User: The target is a nematode ADP-ribosylation factor-like protein 6: MGNLTTTIFRCRRHQVIVLGLDNSGKSTIVYQLKLKHFVQQAPTIGFNCEKFRIKNGAAKGQYFTVWDIGGQEKLRPLWKTYLRHASVLVFVVDSTDQERFDEAGVEIGSLMRFANLPNNVPIVLLANKQDLPEAKCCDLVRDTVACNVGKHLLRVQPCCAITGEGLDDFFGELYQLIVEAK

The starting design is a 65-residue minibinder: DARAQFRRQLRASAEEGMPDVQELVVKVYLQNGYLSEEEIREAYREVDPDGPRRAFYEEVLRKAQ

Folding the sequences together gives this model.
């Protein structure tokens, strides 16, 4: 018999998979969370990965690994591999780009049908770029983009990645969802 | 820049115990021409200098071709 204590007790980090179409502001969000200010990012070939240890709030003492996955159309077939590891899916939408809401909705629907995402993985829809006058409200973003999320716990919230608005307690909110979705 | 991104992605996926993500990353960089096979091997030597994952990444390179 192998080492049963090693098999039984395994420490894991919460895996946050961040998806969204190209130009949705995904990387800007991740680095706003890490650095607390805006940083211009080069295009992501595969993914960016950032680790967070939460020191305050509802997620105090929790560890998160955030995977910012490339969103260009040719890279989207790869999303399902990352989702196998997800504790939570964060899908970022450019709220000003209503012409692409249907495209985003198709991608989320495809993930729900074909990525084998476990039902206990919650989904957060970030309606990004709410600082801009062209931004559509969260209700319209939700109704257009997230109509096909099935039985997954869903939270929709506005944010602005450049200023950090809407992101103040991001990991606390994720932790609550992760616990609730169990 | 592509090589630096690749090294970070290898480290992250290894630290999180995700060999399927490592395999995917290698395939993406190789098949799209972002890095050559030799550049991928060099990056692995930098990330895994003691070599415990050598058999793994050689198999991944073989499958990606």
């Amino acid at each position: 018999m192998g080492n049963l204590t090693t098999t039984i007790f395994r420490c894991r980090r919460h895996q946050v998979i961040v998806l969204g179409l190209d130009n949705s502001g995904k990387s800007t969000i991740v680095y706003q969370l890490k650095l607390k200010h805006f940083v211009q990012q080069a295009p992501t070939i595969g993914f960016n990965c950032e680790k967070f240890r939460i020191k305050n709030g509802a997620a105090k003492g929790q560890y998160f690994t955030v995977w910012d996955i490339g969103g260009q159309e040719k890279l989207r077939p790869l999303w399902k591999t990352y989702l196998r590891h997800a504790s939570v899916l964060v899908f970022v939408v450019d709220s000003t780009d209503q012409e692409r809401f249907d495209e985003a909705g198709v991608e989320i629907g495809s993930l729900m049908r074909f990525a084998n995402l476990p039902n206990n993985v919650p989904i957060v829809l970030l309606a990004n770029k709410q600082d801009l006058p062209e931004a559509k409200c969260c209700d319209l973003v939700r109704d257009t983009v997230a109509c096909n999320v099935g039985k997954h716990l869903l939270r929709v919230q506005p944010c602005c990645a450049i200023t950090g608005e809407g992101l103040d307690d991001f990991f606390g909110e994720l932790y609550q969802l992760i616990v609730e979705a169990k | 820049d592509a090589r630096a991104q690749f090294r970070r992605q290898l480290r992250a996926s290894a630290e999180e115990g995700m060999p399927d993500v490592q395999e995917l990353v290698v395939k993406v960089y190789l098949q799209n021409g972002y890095l050559s096979e030799e550049e991928i091997r060099e990056a692995y030597r930098e990330v895994d200098p003691d070599g415990p994952r050598r058999a793994f990444y050689e198999e991944v390179l073989r499958k990606a071709q």

Where does it sit?

Reply: Binder helix 1 runs along the target's I45, G46 and F47 loop toward W67, where binder E15 and E16 meet a basic patch formed by target R13 and K51. Binder helix 2 lies against the target's helical L78, T81, Y82, R84 and H85. All structures and effects here are computed predictions, untested by experiment. Each variant is compared with the parent sequence, meaning the best design so far.

User: Does the Q5D variant outperform the starting design at binding?

Reply: No, they are predicted to perform alike. In helix 1, glutamine hydrogen-bonds to the backbone of target I45, whereas aspartate only grazes target F47 and N48. Losing that bond appears to cost little, and the parent sequence keeps Q5.

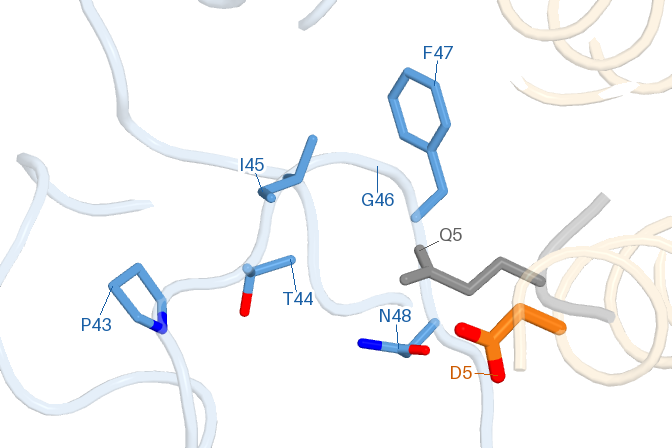
Q5D beside target P43 through N48, with the old side chain gray, the new one orange and target residues blue. Each close-up shows one of several predicted models, with close polar atoms joined by dashes; the text counts only contacts that most of the models share.

User: Is the L24E variant better, worse or a tie?

Reply: Better, by prediction. This helix 2 position keeps target L78 and T81 but leaves Y82. Elsewhere, binder N32 and Y34 reach target K74 and L75 respectively, while binder Q9 loses its bond to the target F47 backbone. The benefit may come from this resettling, since glutamate forms no salt bridge itself. L24E is carried forward.

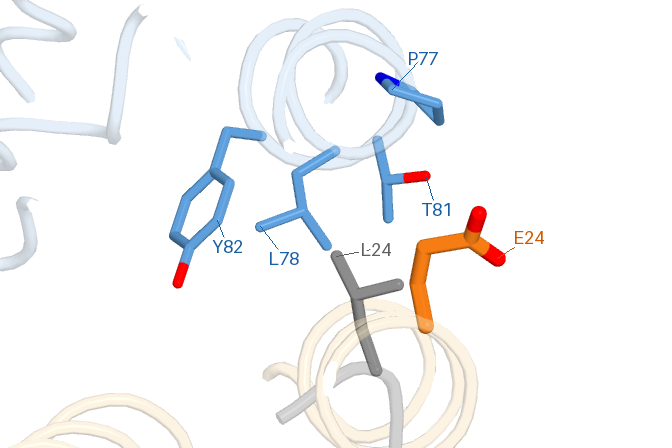
L24E with target P77, L78, T81 and Y82.

User: Imagine the parent sequence with only E16D changed. How does its affinity compare?

Reply: Predicted affinity is lower. Either acid at this helix 1 position pairs with target R13 and K51, but aspartate loses contact with target W67 while adding a hydrogen bond to T65. Glutamate's extra methylene probably lets it reach the charges and the ring together.

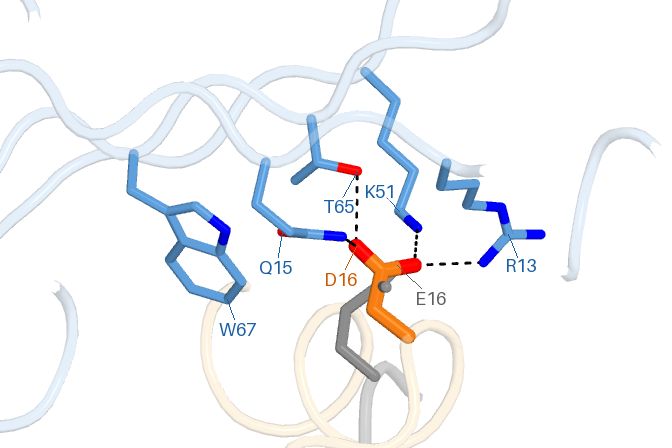
E16D among target R13, Q15, K51, T65 and W67.

User: I only have budget for variants that improve binding. Does Q5D qualify now that E24 is present?

Reply: It qualifies; predicted binding goes up. In this parent sequence Q5 merely skims the target loop. Aspartate rests against target G46 and F47 and hydrogen-bonds to the G46 backbone, while binder R8 gains a bond to the target F47 backbone. The same edit ties in the starting design, so its value depends on context. D5 is kept.

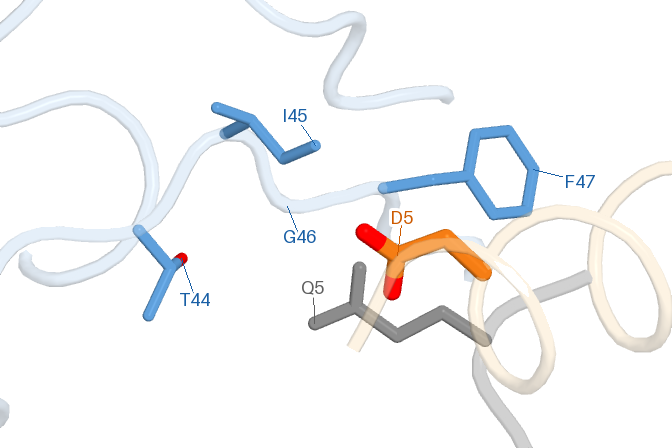
Q5D beside target T44, I45, G46 and F47.

User: Does N32E outperform this new parent sequence?

Reply: No, it is predicted to underperform. Asparagine in helix 2 hydrogen-bonds to the backbone of target K74. Glutamate still touches that lysine but loses the bond and gains no salt bridge, so a nearby opposite charge seems insufficient to compensate.

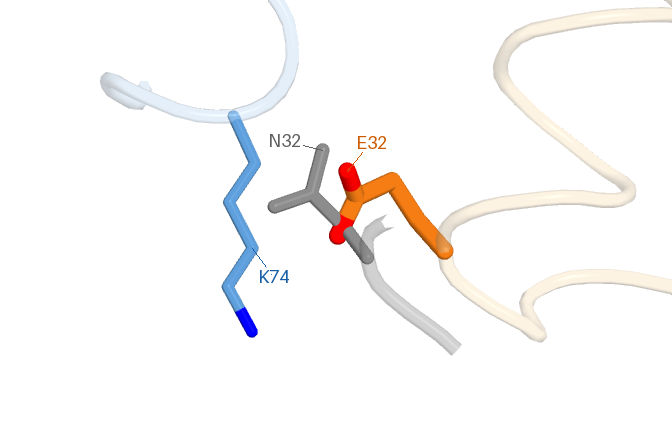
N32E next to target K74.

User: How would you tag S13Y: better, worse or tie?

Reply: Worse, as modelled. Serine in helix 1 hardly reaches target W67, while tyrosine lies against it and hydrogen-bonds to target Y82. However, binder Q9 loses its own bond to Y82, and binder R8 leaves target F47. The new ring may displace more useful contacts than it supplies.

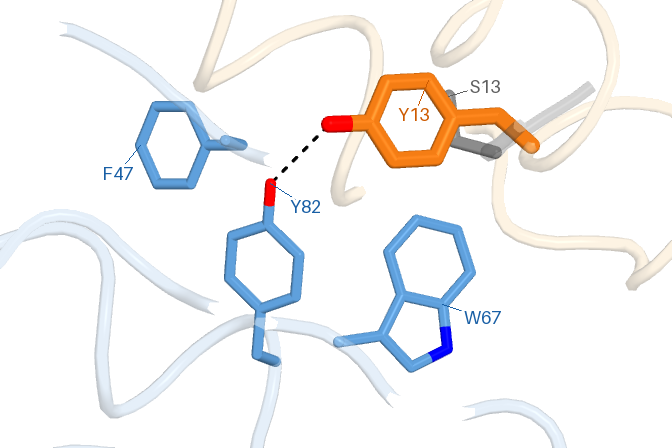
S13Y with target F47, W67 and Y82.

User: Suppose a variant combines Q9V, S13V and M18F. What happens to affinity?

Reply: It is expected to be far lower. In helix 1, V9 cannot hydrogen-bond to target Y82, though V13 gains packing against target W67. In the binder's loop, F18 keeps target Q15 and H85 but misses W67. Binder R8 also leaves target F47, and binder E16 loses its salt bridge to target K51. This variant alone cannot apportion the blame.

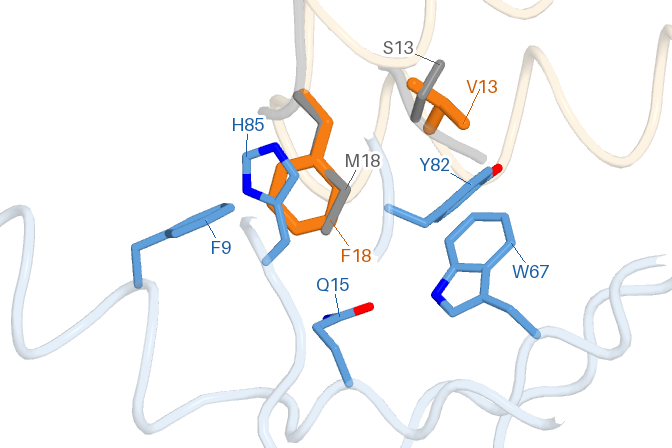
M18F and S13V with target F9, Q15, W67, Y82 and H85.

User: Does D5L earn a place in my budget?

Reply: It doesn't; computed binding goes down. Leucine still covers target G46 and F47, but its side chain cannot hydrogen-bond to the G46 backbone. Binder R8 and N32 also lose their bonds to the target backbone. Packing alone apparently does not replace aspartate's polar attachment.

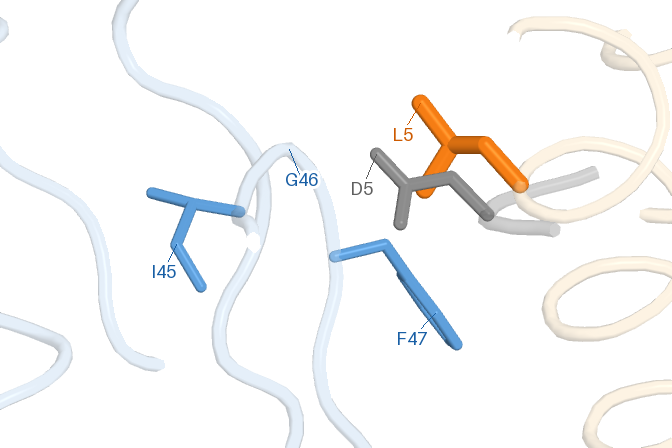
D5L beside target I45, G46 and F47.

User: Does V21N bind better than the parent sequence?

Reply: No, it underperforms in the predictions. Valine in helix 2 nestles against target T81 and Y82. Asparagine gains a hydrogen bond to T81 but gives up Y82, as does binder Q9. A nonpolar side chain seems better suited beside this ring.

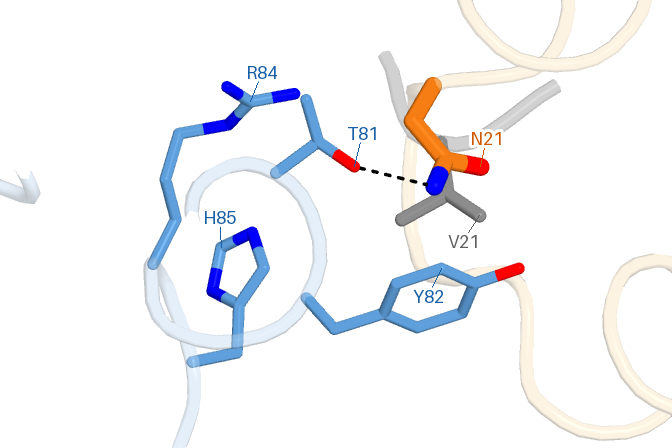
V21N with target T81, Y82, R84 and H85.

User: Better, worse or tie for E16R?

Reply: Worse, by prediction. Glutamate's salt bridges to target R13 and K51 give way to a positive charge close to those same residues. Repulsion probably outweighs a new hydrogen bond to target T65, even with the W67 contact retained. Together with E16D, this suggests that both charge and reach matter.

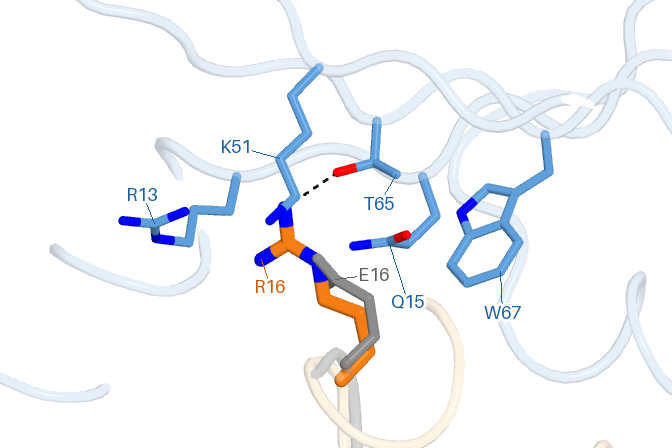
E16R among target R13, Q15, K51, T65 and W67.

User: If the only difference is A12V, how does affinity compare?

Reply: Modelled affinity is much lower. Both residues sit against target C49 and W67, but with valine, binder R8 loses target F47 and binder E16 loses W67. Alanine likely lets helix 1 lie close to the target's strands, where a branched side chain disturbs its neighbors' fit.

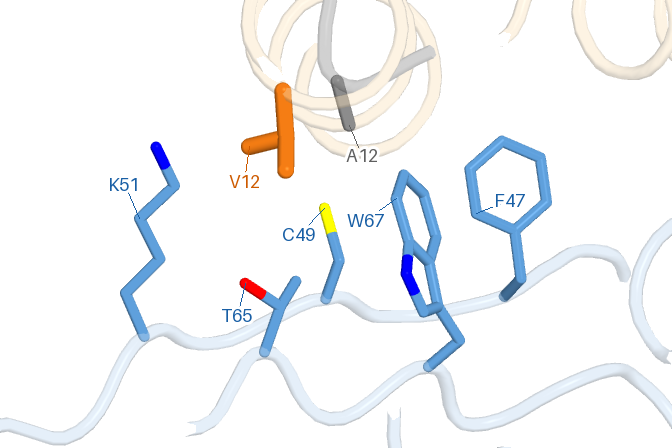
A12V facing target F47, C49, K51, T65 and W67.

User: Does a variant with M18Q, D20E and V25L qualify for the budget?

Reply: It doesn't; predicted binding falls sharply. Binder Q18 retains target H85 but loses Q15 and W67. In helix 2, E20 loses the salt bridge to target R84 and contact with T81, and L25 scarcely reaches target L78. Binder Q9 also switches from target Y82 to the target loop's backbone. Every edited position gives something up, so none can be singled out.

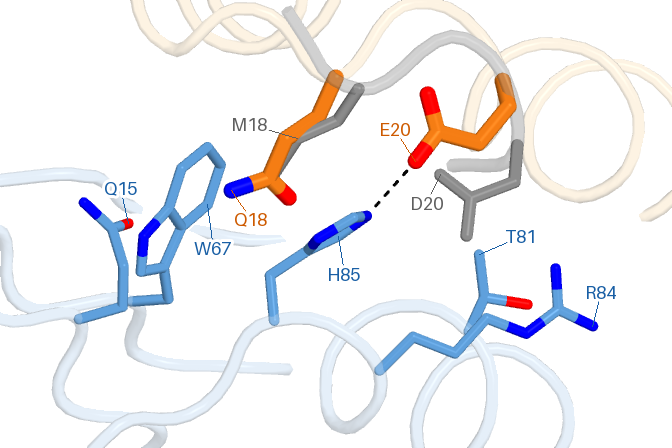
M18Q and D20E with target Q15, W67, T81, R84 and H85.

User: Does Q9V alone outperform the parent sequence?

Reply: No, it is predicted to underperform badly. Valine keeps target F47 and adds N48, but the hydrogen bond to target Y82 disappears. Binder R8 and E16 again lose their links to target F47 and K51 respectively. Glutamine's long polar side chain seems to tie the target's loop to its helix, and this edit could explain much of the drop seen alongside S13V and M18F.

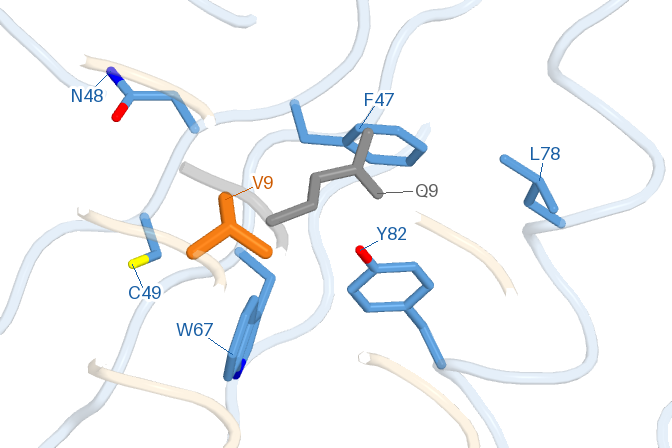
Q9V with target F47, N48, C49, W67, L78 and Y82.

User: Which tag fits Y34A: better, worse or tie?

Reply: Worse, as computed. This binder loop tyrosine leans on target K74 and L75, whereas alanine only brushes target I45, and the binder shifts position. A larger side chain probably helps seat this end of the interface.

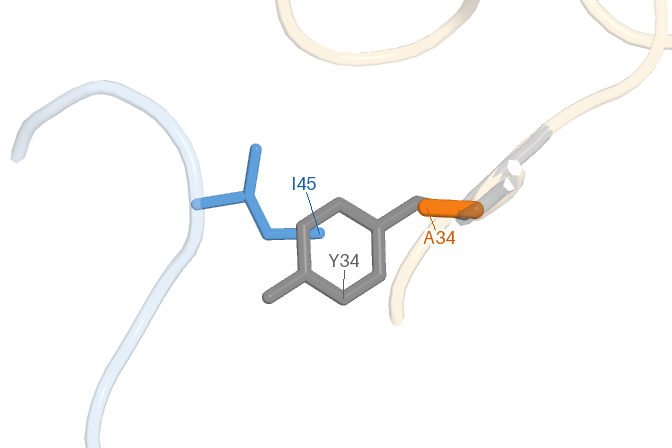
Y34A near target I45, with the old binder laid onto the new pose.

User: Imagine M18Y, N32E and Y34I together. How does affinity compare?

Reply: Predicted affinity is higher than the parent sequence's. Binder Y18 keeps target W67 and H85 while releasing Q15. Binder E32 hydrogen-bonds through its own backbone to target K74, and binder I34 keeps K74 but not L75. Binder V28 and Y29 gain target P77 and L75 respectively, suggesting a better-seated helix 2.

N32E alone is unfavorable and the other edits are not isolated, so the credit belongs to the combination. All three are carried forward.

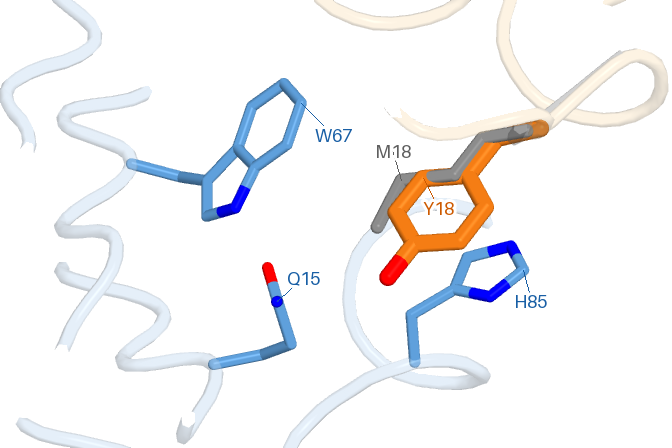
M18Y with target Q15, W67 and H85.

User: Is E15W worth budgeting for on this parent sequence?

Reply: It isn't; expected binding drops steeply. Glutamate in helix 1 forms a salt bridge with target K51. Tryptophan instead meets target F47 and W67 and hydrogen-bonds to Y82 in a shifted pose. Binder R8 and A12 lose their packing against F47, and binder Q9 loses Y82. The lost charge pair and the displacement may both contribute.

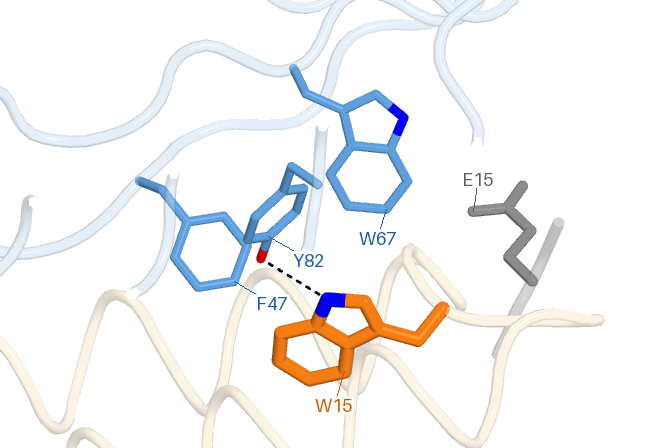
E15W with target F47, W67 and Y82, with the old binder laid onto the new pose.

User: Does D5Q, restoring the starting residue, outperform the parent sequence?

Reply: No, it is predicted to do far worse. Aspartate holds target G46 and F47, but the glutamine variant cannot be placed reliably on the target, so it offers no contacts to interpret. The result is consistent with D5 serving as an anchor in this background.

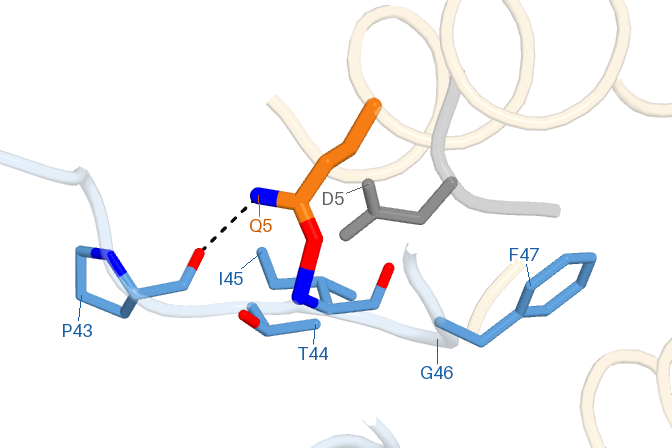
D5Q near target P43, T44, I45, G46 and F47.

User: Is V25F better, worse or a tie?

Reply: Worse, by a wide predicted margin. Either side chain in helix 2 touches target L78, but with phenylalanine, binder D20, V28 and I34 lose target T81, P77 and K74 respectively. The bulky ring may prop the helix away from the target.

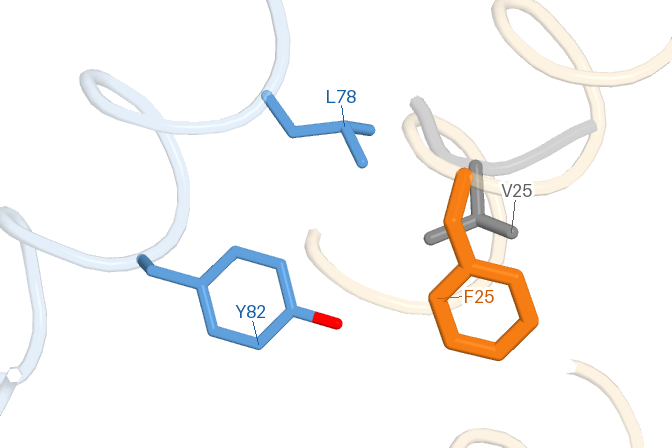
V25F beside target L78 and Y82.

User: Which design is best overall?

Reply: The variant carrying Q5D, M18Y, L24E, N32E and Y34I, predicted to bind far better than the start: DARADFRRQLRASAEEGYPDVQEEVVKVYLQEGILSEEEIREAYREVDPDGPRRAFYEEVLRKAQ

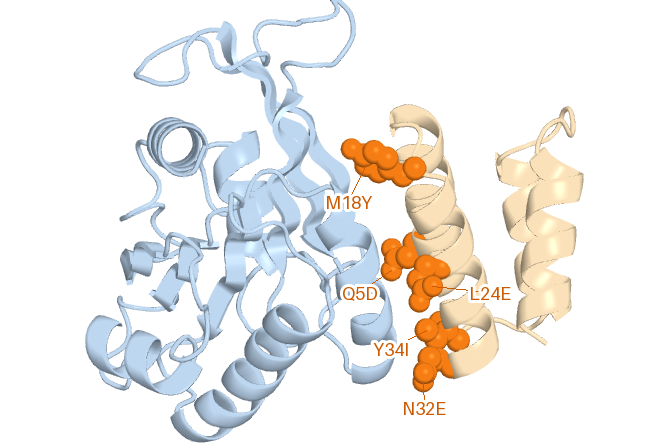
The final complex, with the target pale blue, the binder pale orange and side chains that differ from the start as orange spheres.

User: What does this target want from a binder?

Reply: Along binder helix 1, the predictions favor aspartate at 5 for the target G46 backbone, once E24 is present, and glutamine at 9 spanning target F47 and Y82. They favor small residues at 12 and 13 near target W67, and glutamates at 15 and 16 for the basic patch around target K51, which includes R10 in the final model.

Along helix 2, they favor compact valines at 21 and 25 and glutamate at 24, facing target L78, T81 and Y82. Binder D20 pairs with target R84, though its contribution is not isolated. Binder Y18, against target W67 and H85, is favored as a set with E32 and I34, against target K74.

They disfavor added bulk at binder positions 12, 13 and 25, tryptophan at 15, a shorter or positive side chain at 16, asparagine at 21, alanine at 34, and nonpolar replacements at 5 and 9. A new local contact often fails to improve predicted binding when established ones are lost with it.